User: What chemical problem does this site on the bacterial H-NS histone family protein pose for a nanobody?

Advisor: The site combines helices bearing greasy side chains with glycine-rich loops that offer backbone groups and charged residues. A binder has to cover the nonpolar surface while replacing the hydrogen bonds that polar groups would otherwise make with water. Every structure and binding verdict here comes from computation, not experiment.

User: These are the sequences, each numbered sequentially rather than by an antibody scheme.

Target: MPLDELWKLHGEVITALASSMEAQKLELQKRLDELGVRFGGSPKDVPQPRPYPKVLPKFRNPESSAETWSGRGRQPHWVLLLLARGGSLDDCRIQ

Starting nanobody: QVQLQESGGGLVQPGGSLRLSCAASGTPIEDLFLGWYRQAPGKERELVASITSDGDPAYAESVEGRFTISRDNVKNTLYLQMNSLKPEDTAMYYCRDDTSGSWGQGTQVTVSS

Computed backbone of the complex, before any changes:
């Protein structure tokens, strides 16, 4: 595929994805509003979601800043690659 | 500062088993990210198995199903149970603190008839 056509396809995918995400957001908001109306009570009478523990990232992939890990649970593939190449976790700790 | 000492290496026949130990001192083992590495003659050192501070293990494909990484928090010791050993498992085995990059001294494992 020529570069011009590939770039055009990329733009079309981004536009379609953004439209789909906005439509889902609007539908979820509508459903949330309907649940509030159907219950009819004050906000204090609506069950509150339980606070979830925050799992803060502790390590960041030096080759991809979007990839992080909390240090808990299963090791991500990027961590295993870093260890196999001789890297250490202190070298990728988030300050 | 963690200090690591490997033991339990030796000569074993193909198909046999061996358990390596890595005694850690200076830090509780449950606070460490630890790994076993090996280096065969003429080859680069490679990751064999790792374990997170939560106790979640990972293995190299070449040893999966045959080796088991574990630890004993009371003895502050990391283990590698090696089963169904093959001649290609012959190497110097090292434990490592994957957090700091600190190495132990190594223990030799030789698989030969």
């Amino acid at each position: 595929m020529p570069l011009d056509e590939l770039w055009k396809l990329h733009g079309e995918v981004i536009t379609a994805l953004a439209s789909s995400m906005e439509a889902q957001k609007l539908e979820l908001q509508k459903r949330l509003d309907e649940l509030g109306v159907r219950f009819g009570g004050s906000p204090k009478d609506v069950p509150q979601p339980r606070p979830y523990p925050k799992v803060l990232p502790k390590f960041r992939n030096p080759e991809s800043s979007a990839e992080t890990w909390s240090g808990r649970g299963r090791q991500p593939h990027w961590v295993l690659l870093l260890l196999a190449r001789g890297g250490s976790l202190d070298d990728c700790r988030i300050q | 500062q963690v200090q690591l000492q490997e033991s339990g290496g030796g000569l074993v026949q193909p198909g046999g088993s061996l358990r390596l130990s890595c005694a850690a001192s200076g830090t509780p083992i449950e606070d460490l990210f630890l790994g076993w590495y090996r280096q065969a003659p003429g080859k680069e050192r490679e990751l064999v198995a790792s374990i997170t501070s939560d106790g979640d293990p990972a293995y190299a494909e070449s040893v999966e199903g045959r080796f088991t990484i574990s630890r004993d928090n009371v003895k502050n010791t990391l283990y590698l149970q090696m089963n169904s050993l093959k001649p290609e498992d012959t190497a110097m085995y090292y434990c490592r603190d994957d957090t700091s990059g600190s190495w132990g001294q190594g223990t030799q494992v030789t698989v030969s008839s």

How do they meet?

Advisor: The binder's CDR1 residue F33 lies against target W69, G71 and L89. CDR2 follows the target loop from G73 to Q75 and reaches helical L80, while CDR3 touches L83 and hydrogen-bonds to the backbone of G86, G87, L89 and D90. Each variant is built on, and compared with, the best design so far, the incumbent. Substitutions are always in the binder.

User: What happens with D56->N in CDR2 and S100->H in CDR3?

Advisor: The pair is predicted to improve binding, and becomes the incumbent. N56 still touches target G73 but gives up the aspartate's contacts with R74, including a hydrogen bond to its backbone. H100, like the serine, only grazes target S88 and D90, and binder F33 picks up target F59. These contacts do not clearly explain the gain.

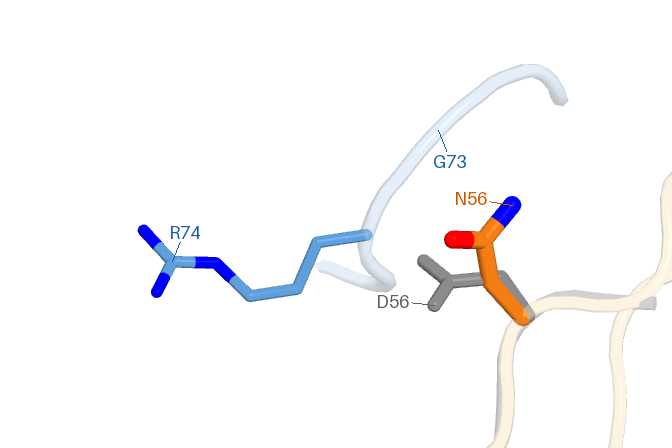
D56->N beside target G73 and R74, with the old binder laid onto the new pose, the old side chain gray, the new one orange and target residues blue. Here and below, any dashes link polar atoms that lie close in one sampled model; the discussion ignores those that don't recur across predictions.

User: And D54->S with A58->L, both in CDR2?

Advisor: They are predicted to impair binding severely. D54 hydrogen-bonds to the backbone of target G73 and A58 rests on L80, but the variant cannot be placed reliably. Serine may be too short for that bond, or leucine may fit poorly.

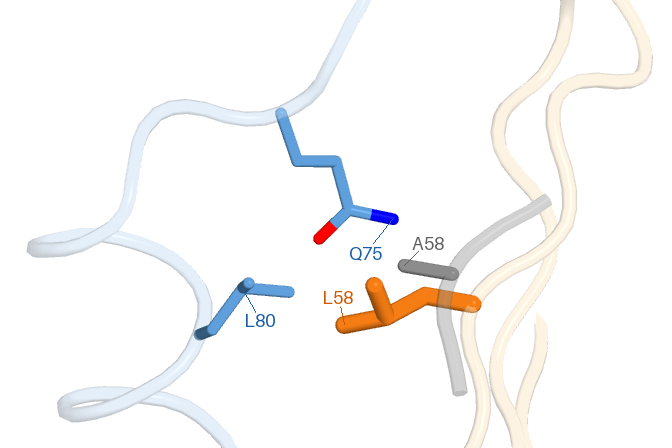
A58->L near target Q75 and L80.

User: How about S50->Y in CDR2 and D98->H in CDR3?

Advisor: Binding is predicted to diminish sharply, and the docking becomes uncertain. S50 hydrogen-bonds to target Q75, while D98 touches L83 and pairs backbones with L89. Rings may crowd either spot.

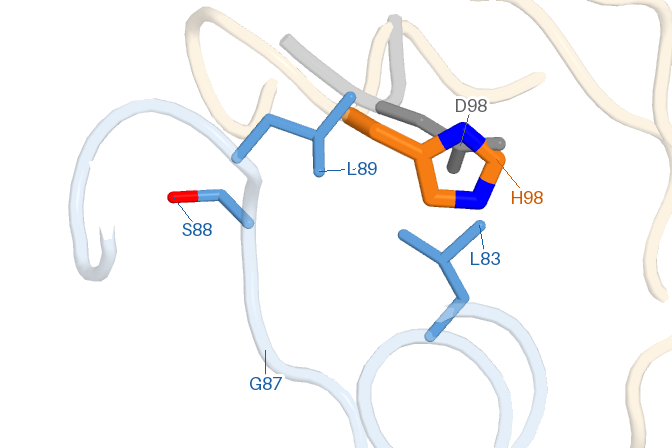
D98->H near target L83, G87, S88 and L89, with the variant laid onto the earlier pose.

User: What about E30->D in CDR1, G55->L in CDR2 and D98->N?

Advisor: This trio is predicted to boost binding and is carried forward. Positions 30 and 55 have no lasting target contact before or after, and N98 keeps the aspartate's contacts with L83 and L89. Binder F33 trades target F59 and G71 for Q75, V79 and L83, and framework L47 leaves target A84. A neutral amide may suit greasy L83 better than a charge, though no substitution is isolated.

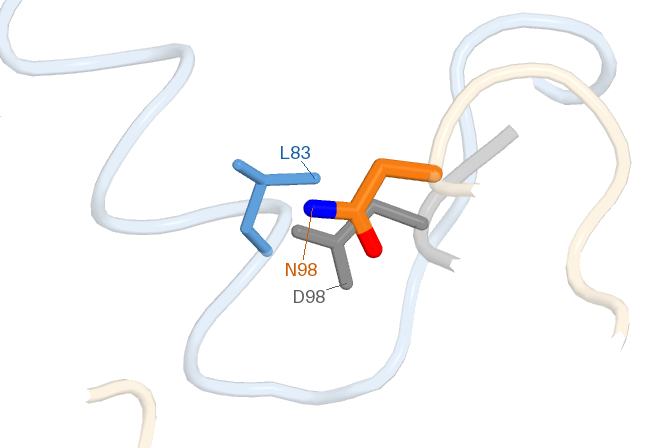
D98->N beside target L83.

User: How do N56->Y and, in CDR3, T99->Q fare?

Advisor: Together they are predicted to impair binding. Y56 keeps the contact with target G73 and a backbone hydrogen bond to Q75, and adds R74. Q99 retains threonine's backbone pairing with D90 but loses that with L89. Binder F33 also slips from Q75, V79 and L83 toward G71, while L47 regains A84. The losses plausibly outweigh the additions.

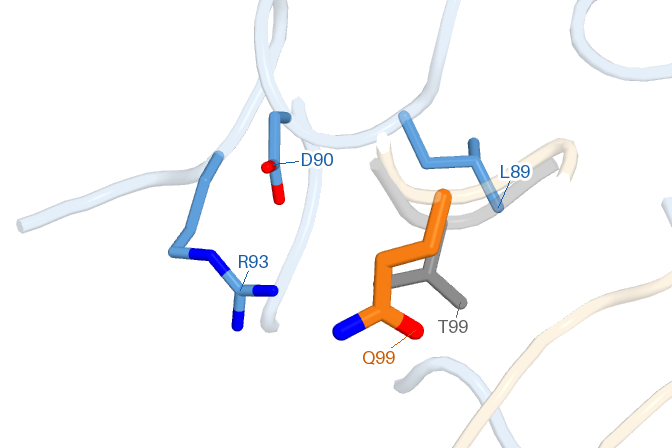
T99->Q near target L89, D90 and R93.

User: Take T52->V in CDR2 with R96->K in CDR3.

Advisor: These are predicted to diminish binding greatly, leaving no trustworthy complex. T52 nestles against target W69 and Q75, and R96 hydrogen-bonds to the backbone of G86 and G87. Valine keeps threonine's shape without its hydroxyl, and lysine keeps arginine's charge without its broad spread of hydrogen-bond donors. Either loss could matter.

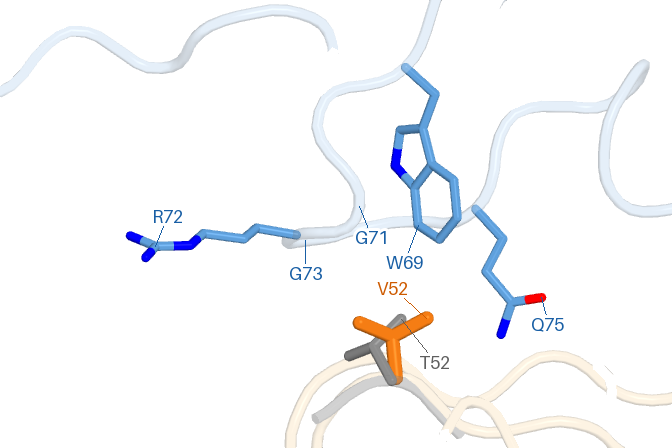
T52->V near target W69, G71, R72, G73 and Q75.

User: What do F33->L and N98->A do?

Advisor: Predicted binding is essentially unchanged, so the incumbent stays. L33 holds target L83 and L89 but lets go of W69, Q75 and V79, and binder A58 loses Q75. A98 preserves asparagine's contacts with L83 and L89. Neither the ring nor the amide seems indispensable, although opposing effects could cancel.

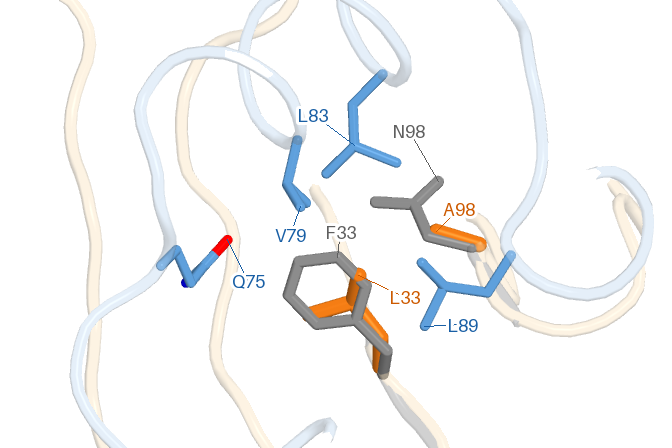
F33->L and N98->A near target Q75, V79, L83 and L89, with the old binder laid onto the new pose.

User: And S50->K, T52->I and N98->L?

Advisor: The combination is predicted to impair binding heavily, and yields no dependable pose. In the incumbent, S50 bonds to target Q75 through both backbone and side chain, T52 meets W69 and Q75, and N98 meets L83 and L89. Extra bulk or lost polar groups could be responsible.

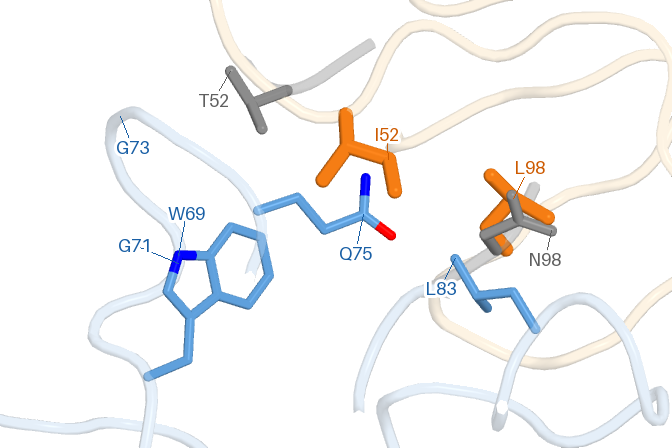
T52->I and N98->L near target W69, G71, G73, Q75 and L83.

User: What of S50->A, T52->R and R96->A?

Advisor: Again binding is predicted to diminish steeply, with the arrangement unresolved. The alanines remove side chains that bond to target Q75 and to the G86 and G87 backbone, and arginine puts a long cation where threonine fits against W69. The blame cannot be divided.

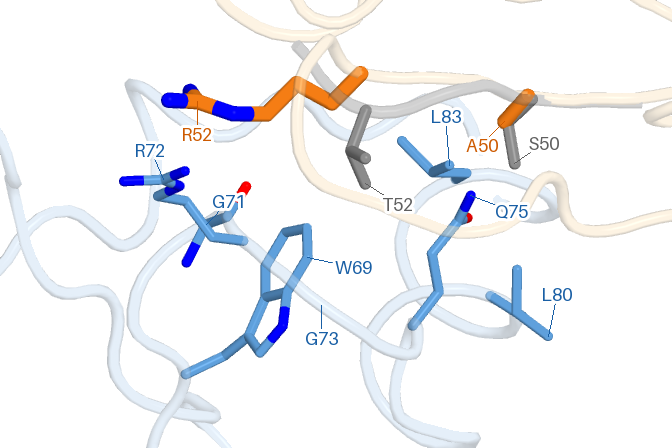
T52->R and S50->A near target W69, G71, R72, G73, Q75, L80 and L83, with the variant laid onto the earlier pose.

User: How does D54->N with R96->S turn out?

Advisor: It is predicted to impair binding greatly. N54 reproduces the aspartate's contact with target R72 and its bond to the G73 backbone, whereas S96 loses arginine's bonds to G86 and G87 and finds no stable replacement. That points to position 96, though losing a negative charge beside R72 may contribute.

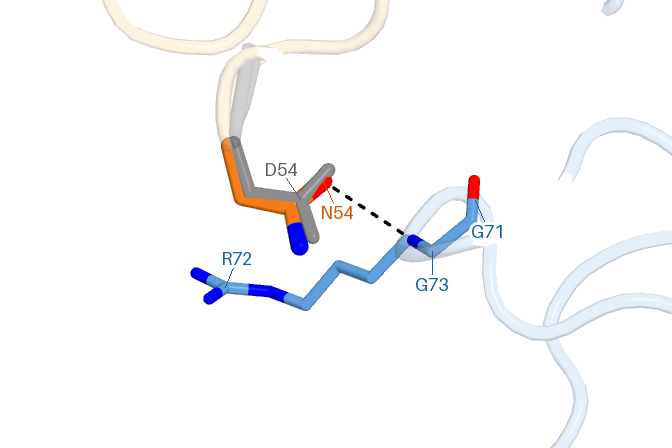
D54->N beside target G71, R72 and G73.

User: What about S50->K, A58->E and, in CDR3, G101->E?

Advisor: They are predicted to diminish binding drastically, and no convincing placement emerges. Charged side chains replace S50 at target Q75, A58 against Q75 and L80, and G101, which skims S88. Every variant altering S50 has lost its pose, suggesting a need for its small hydroxyl side chain, but each carries other substitutions.

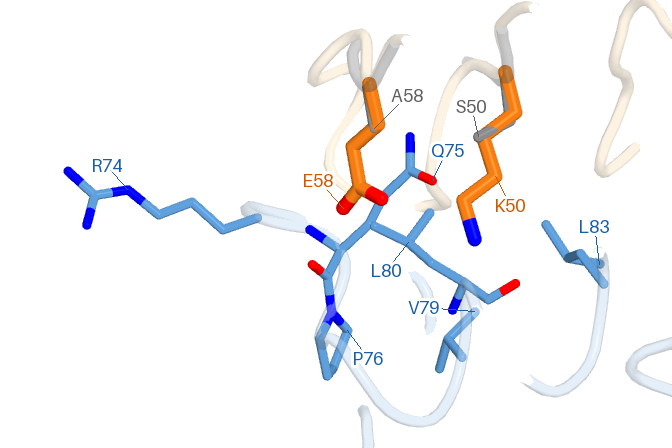
S50->K and A58->E near target R74, Q75, P76, V79, L80 and L83, with the variant laid onto the earlier pose.

User: And F33->M, N56->G and H100->R?

Advisor: This set is predicted to impair binding. M33 keeps phenylalanine's contacts except target V79, and G56 keeps the backbone bond to Q75 but loses G73. H100, which in the incumbent touches and hydrogen-bonds to target D90, gives way to an arginine that only brushes S88 and D90. Binder L47 shifts from L83 to A84. Opposite charge alone apparently does not secure D90.

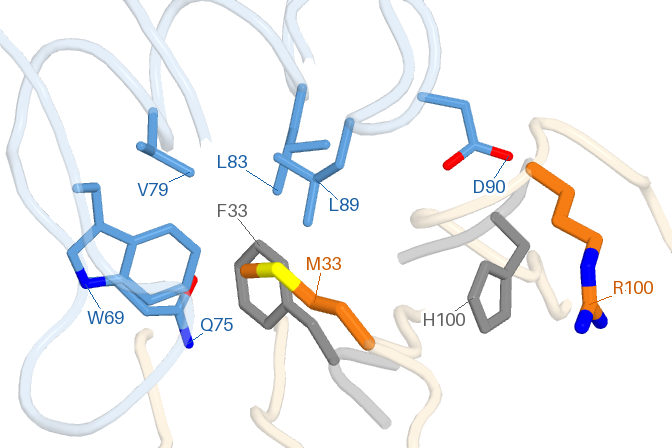
F33->M and H100->R near target W69, Q75, V79, L83, L89 and D90.

User: What happens with A58->L and H100->I?

Advisor: Binding is predicted to diminish substantially. L58 touches target Q75 and L80 just as alanine does, while I100 cannot hydrogen-bond to D90 and hardly reaches it. That is the visible loss, but leucine at 58 also appears in an earlier poor variant and may share the blame.

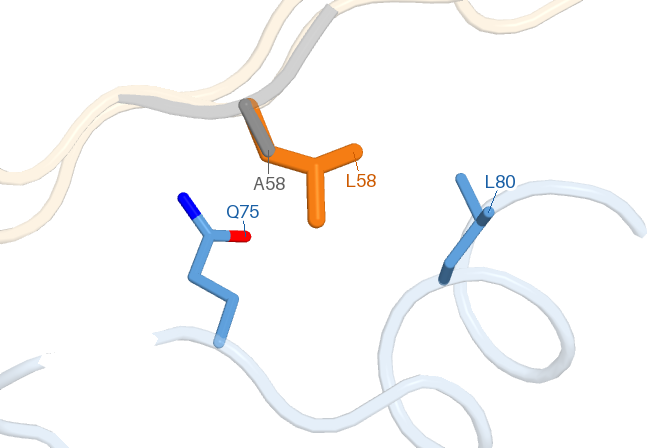
A58->L beside target Q75 and L80.

User: How about I51->F with T52->V, both in CDR2?

Advisor: The pair is predicted to impair binding. Position 51 stays at the fringe of target Q75, and V52 keeps threonine's contacts with W69 and Q75. However, binder F33 swaps Q75, V79 and L83 for F59 and G71, while L47 gains A84, hinting at a less favorable seating. Since valine retains a pose here, R96->K is the likelier cause of the earlier collapse.

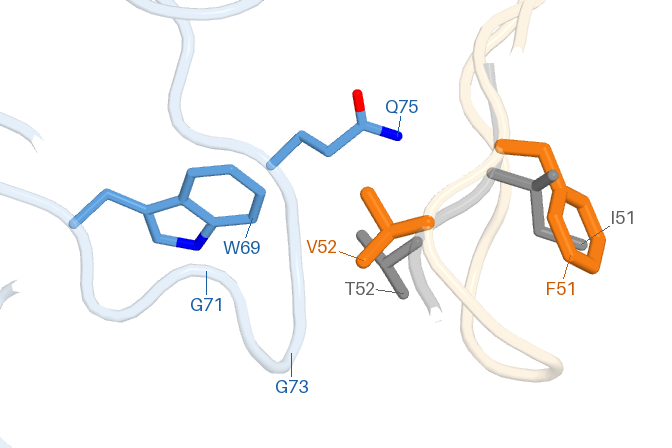
T52->V and I51->F near target W69, G71, G73 and Q75.

User: And I51->V with N98->I?

Advisor: These are predicted to diminish binding strongly. V51 remains marginal to target Q75, and I98 keeps the contacts with L83 and L89. Yet binder A58 loses target L80, and H100 loses its bond to D90. A bulky residue at 98 may displace the binder, which would fit the poor variants containing histidine and leucine there.

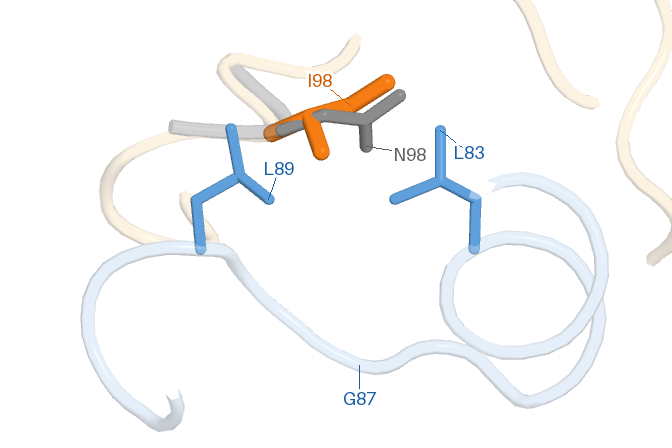
N98->I near target L83, G87 and L89.

User: What does F33->M do alongside P57->A in CDR2?

Advisor: The two are predicted to improve binding, giving a new incumbent. M33 covers target W69, Q75, L83 and L89, dropping V79. A57, like proline, scarcely meets Q75, but neighboring N56 gains target R74. Binder L47 moves from L83 to A84, and A58 loses Q75. Removing proline may let CDR2 settle along the target loop. Methionine also appears in a losing variant, so it cannot simply take the credit.

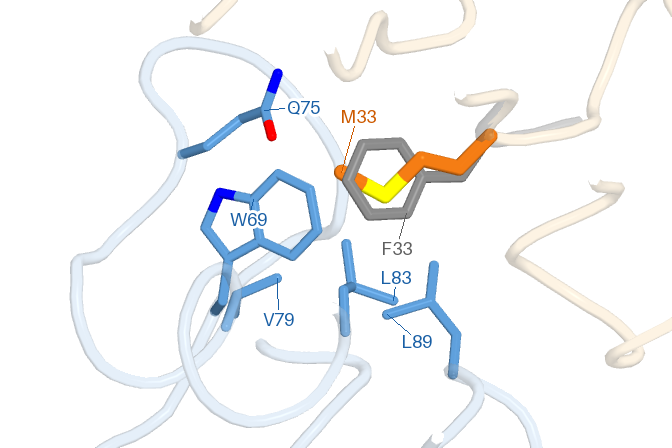
F33->M near target W69, Q75, V79, L83 and L89.

User: How do N56->S and A58->K compare?

Advisor: They leave predicted binding about level, and are not kept. S56 loses target R74, keeps G73 and the backbone bond to Q75, and adds a hydrogen bond to the G73 backbone. K58 keeps L80 and adds Q75. Position 58 can therefore take a long, flexible side chain, at least in this pairing.

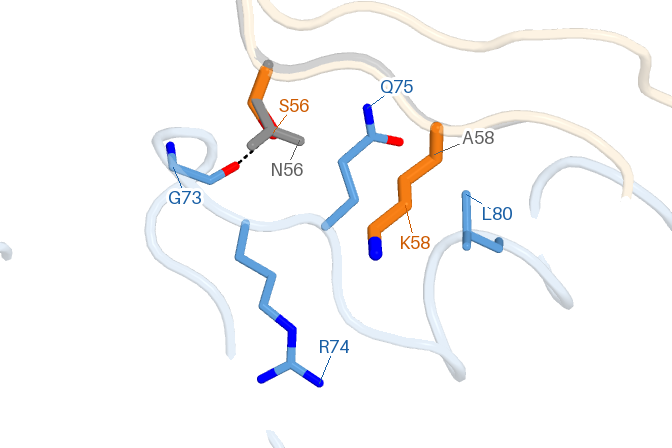
N56->S and A58->K near target G73, R74, Q75 and L80.

User: Which design comes out best overall?

Advisor: The one carrying E30->D, F33->M, G55->L, D56->N, P57->A, D98->N and S100->H. It is predicted to improve binding greatly over the start, with a confidently modelled interface in which framework Y37 also touches target L83 and hydrogen-bonds to its backbone.

Its sequence: QVQLQESGGGLVQPGGSLRLSCAASGTPIDDLMLGWYRQAPGKERELVASITSDLNAAYAESVEGRFTISRDNVKNTLYLQMNSLKPEDTAMYYCRDNTHGSWGQGTQVTVSS

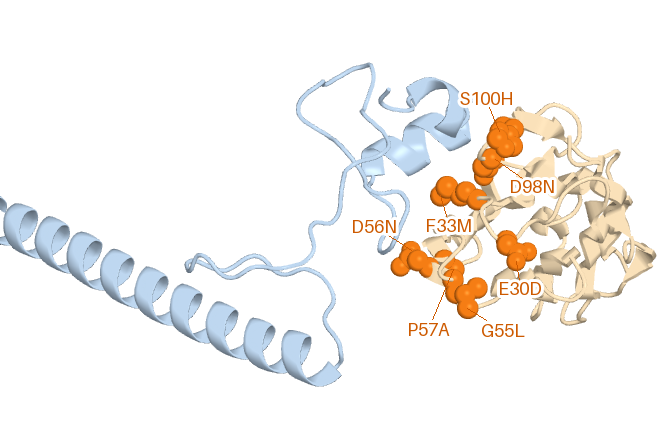
The whole final complex, with the target pale blue, the binder pale orange and side chains that differ from the start as orange spheres.

User: So what does this target want from a binder?

Advisor: The predictions favor polar anchors around a hydrophobic contact, with the caveat that no substitution appears alone. On the binder, they favor arginine at 96 for the target's G86 and G87 backbone, serine at 50 for Q75, threonine at 52 against W69, and aspartate at 54 beside R72 and G73. Position 33 suits methionine, phenylalanine or leucine over target L83 and L89. Asparagine or serine at 56 follows the G73 loop, and alanine or lysine at 58 meets L80. In CDR3, they favor asparagine or alanine at 98 and threonine at 99, pairing backbones with target L89 and D90, then histidine at 100 bonding to D90.

They disfavor replacing binder S50, T52, R96 or H100, putting bulky residues at 98, and placing leucine or glutamate at 58.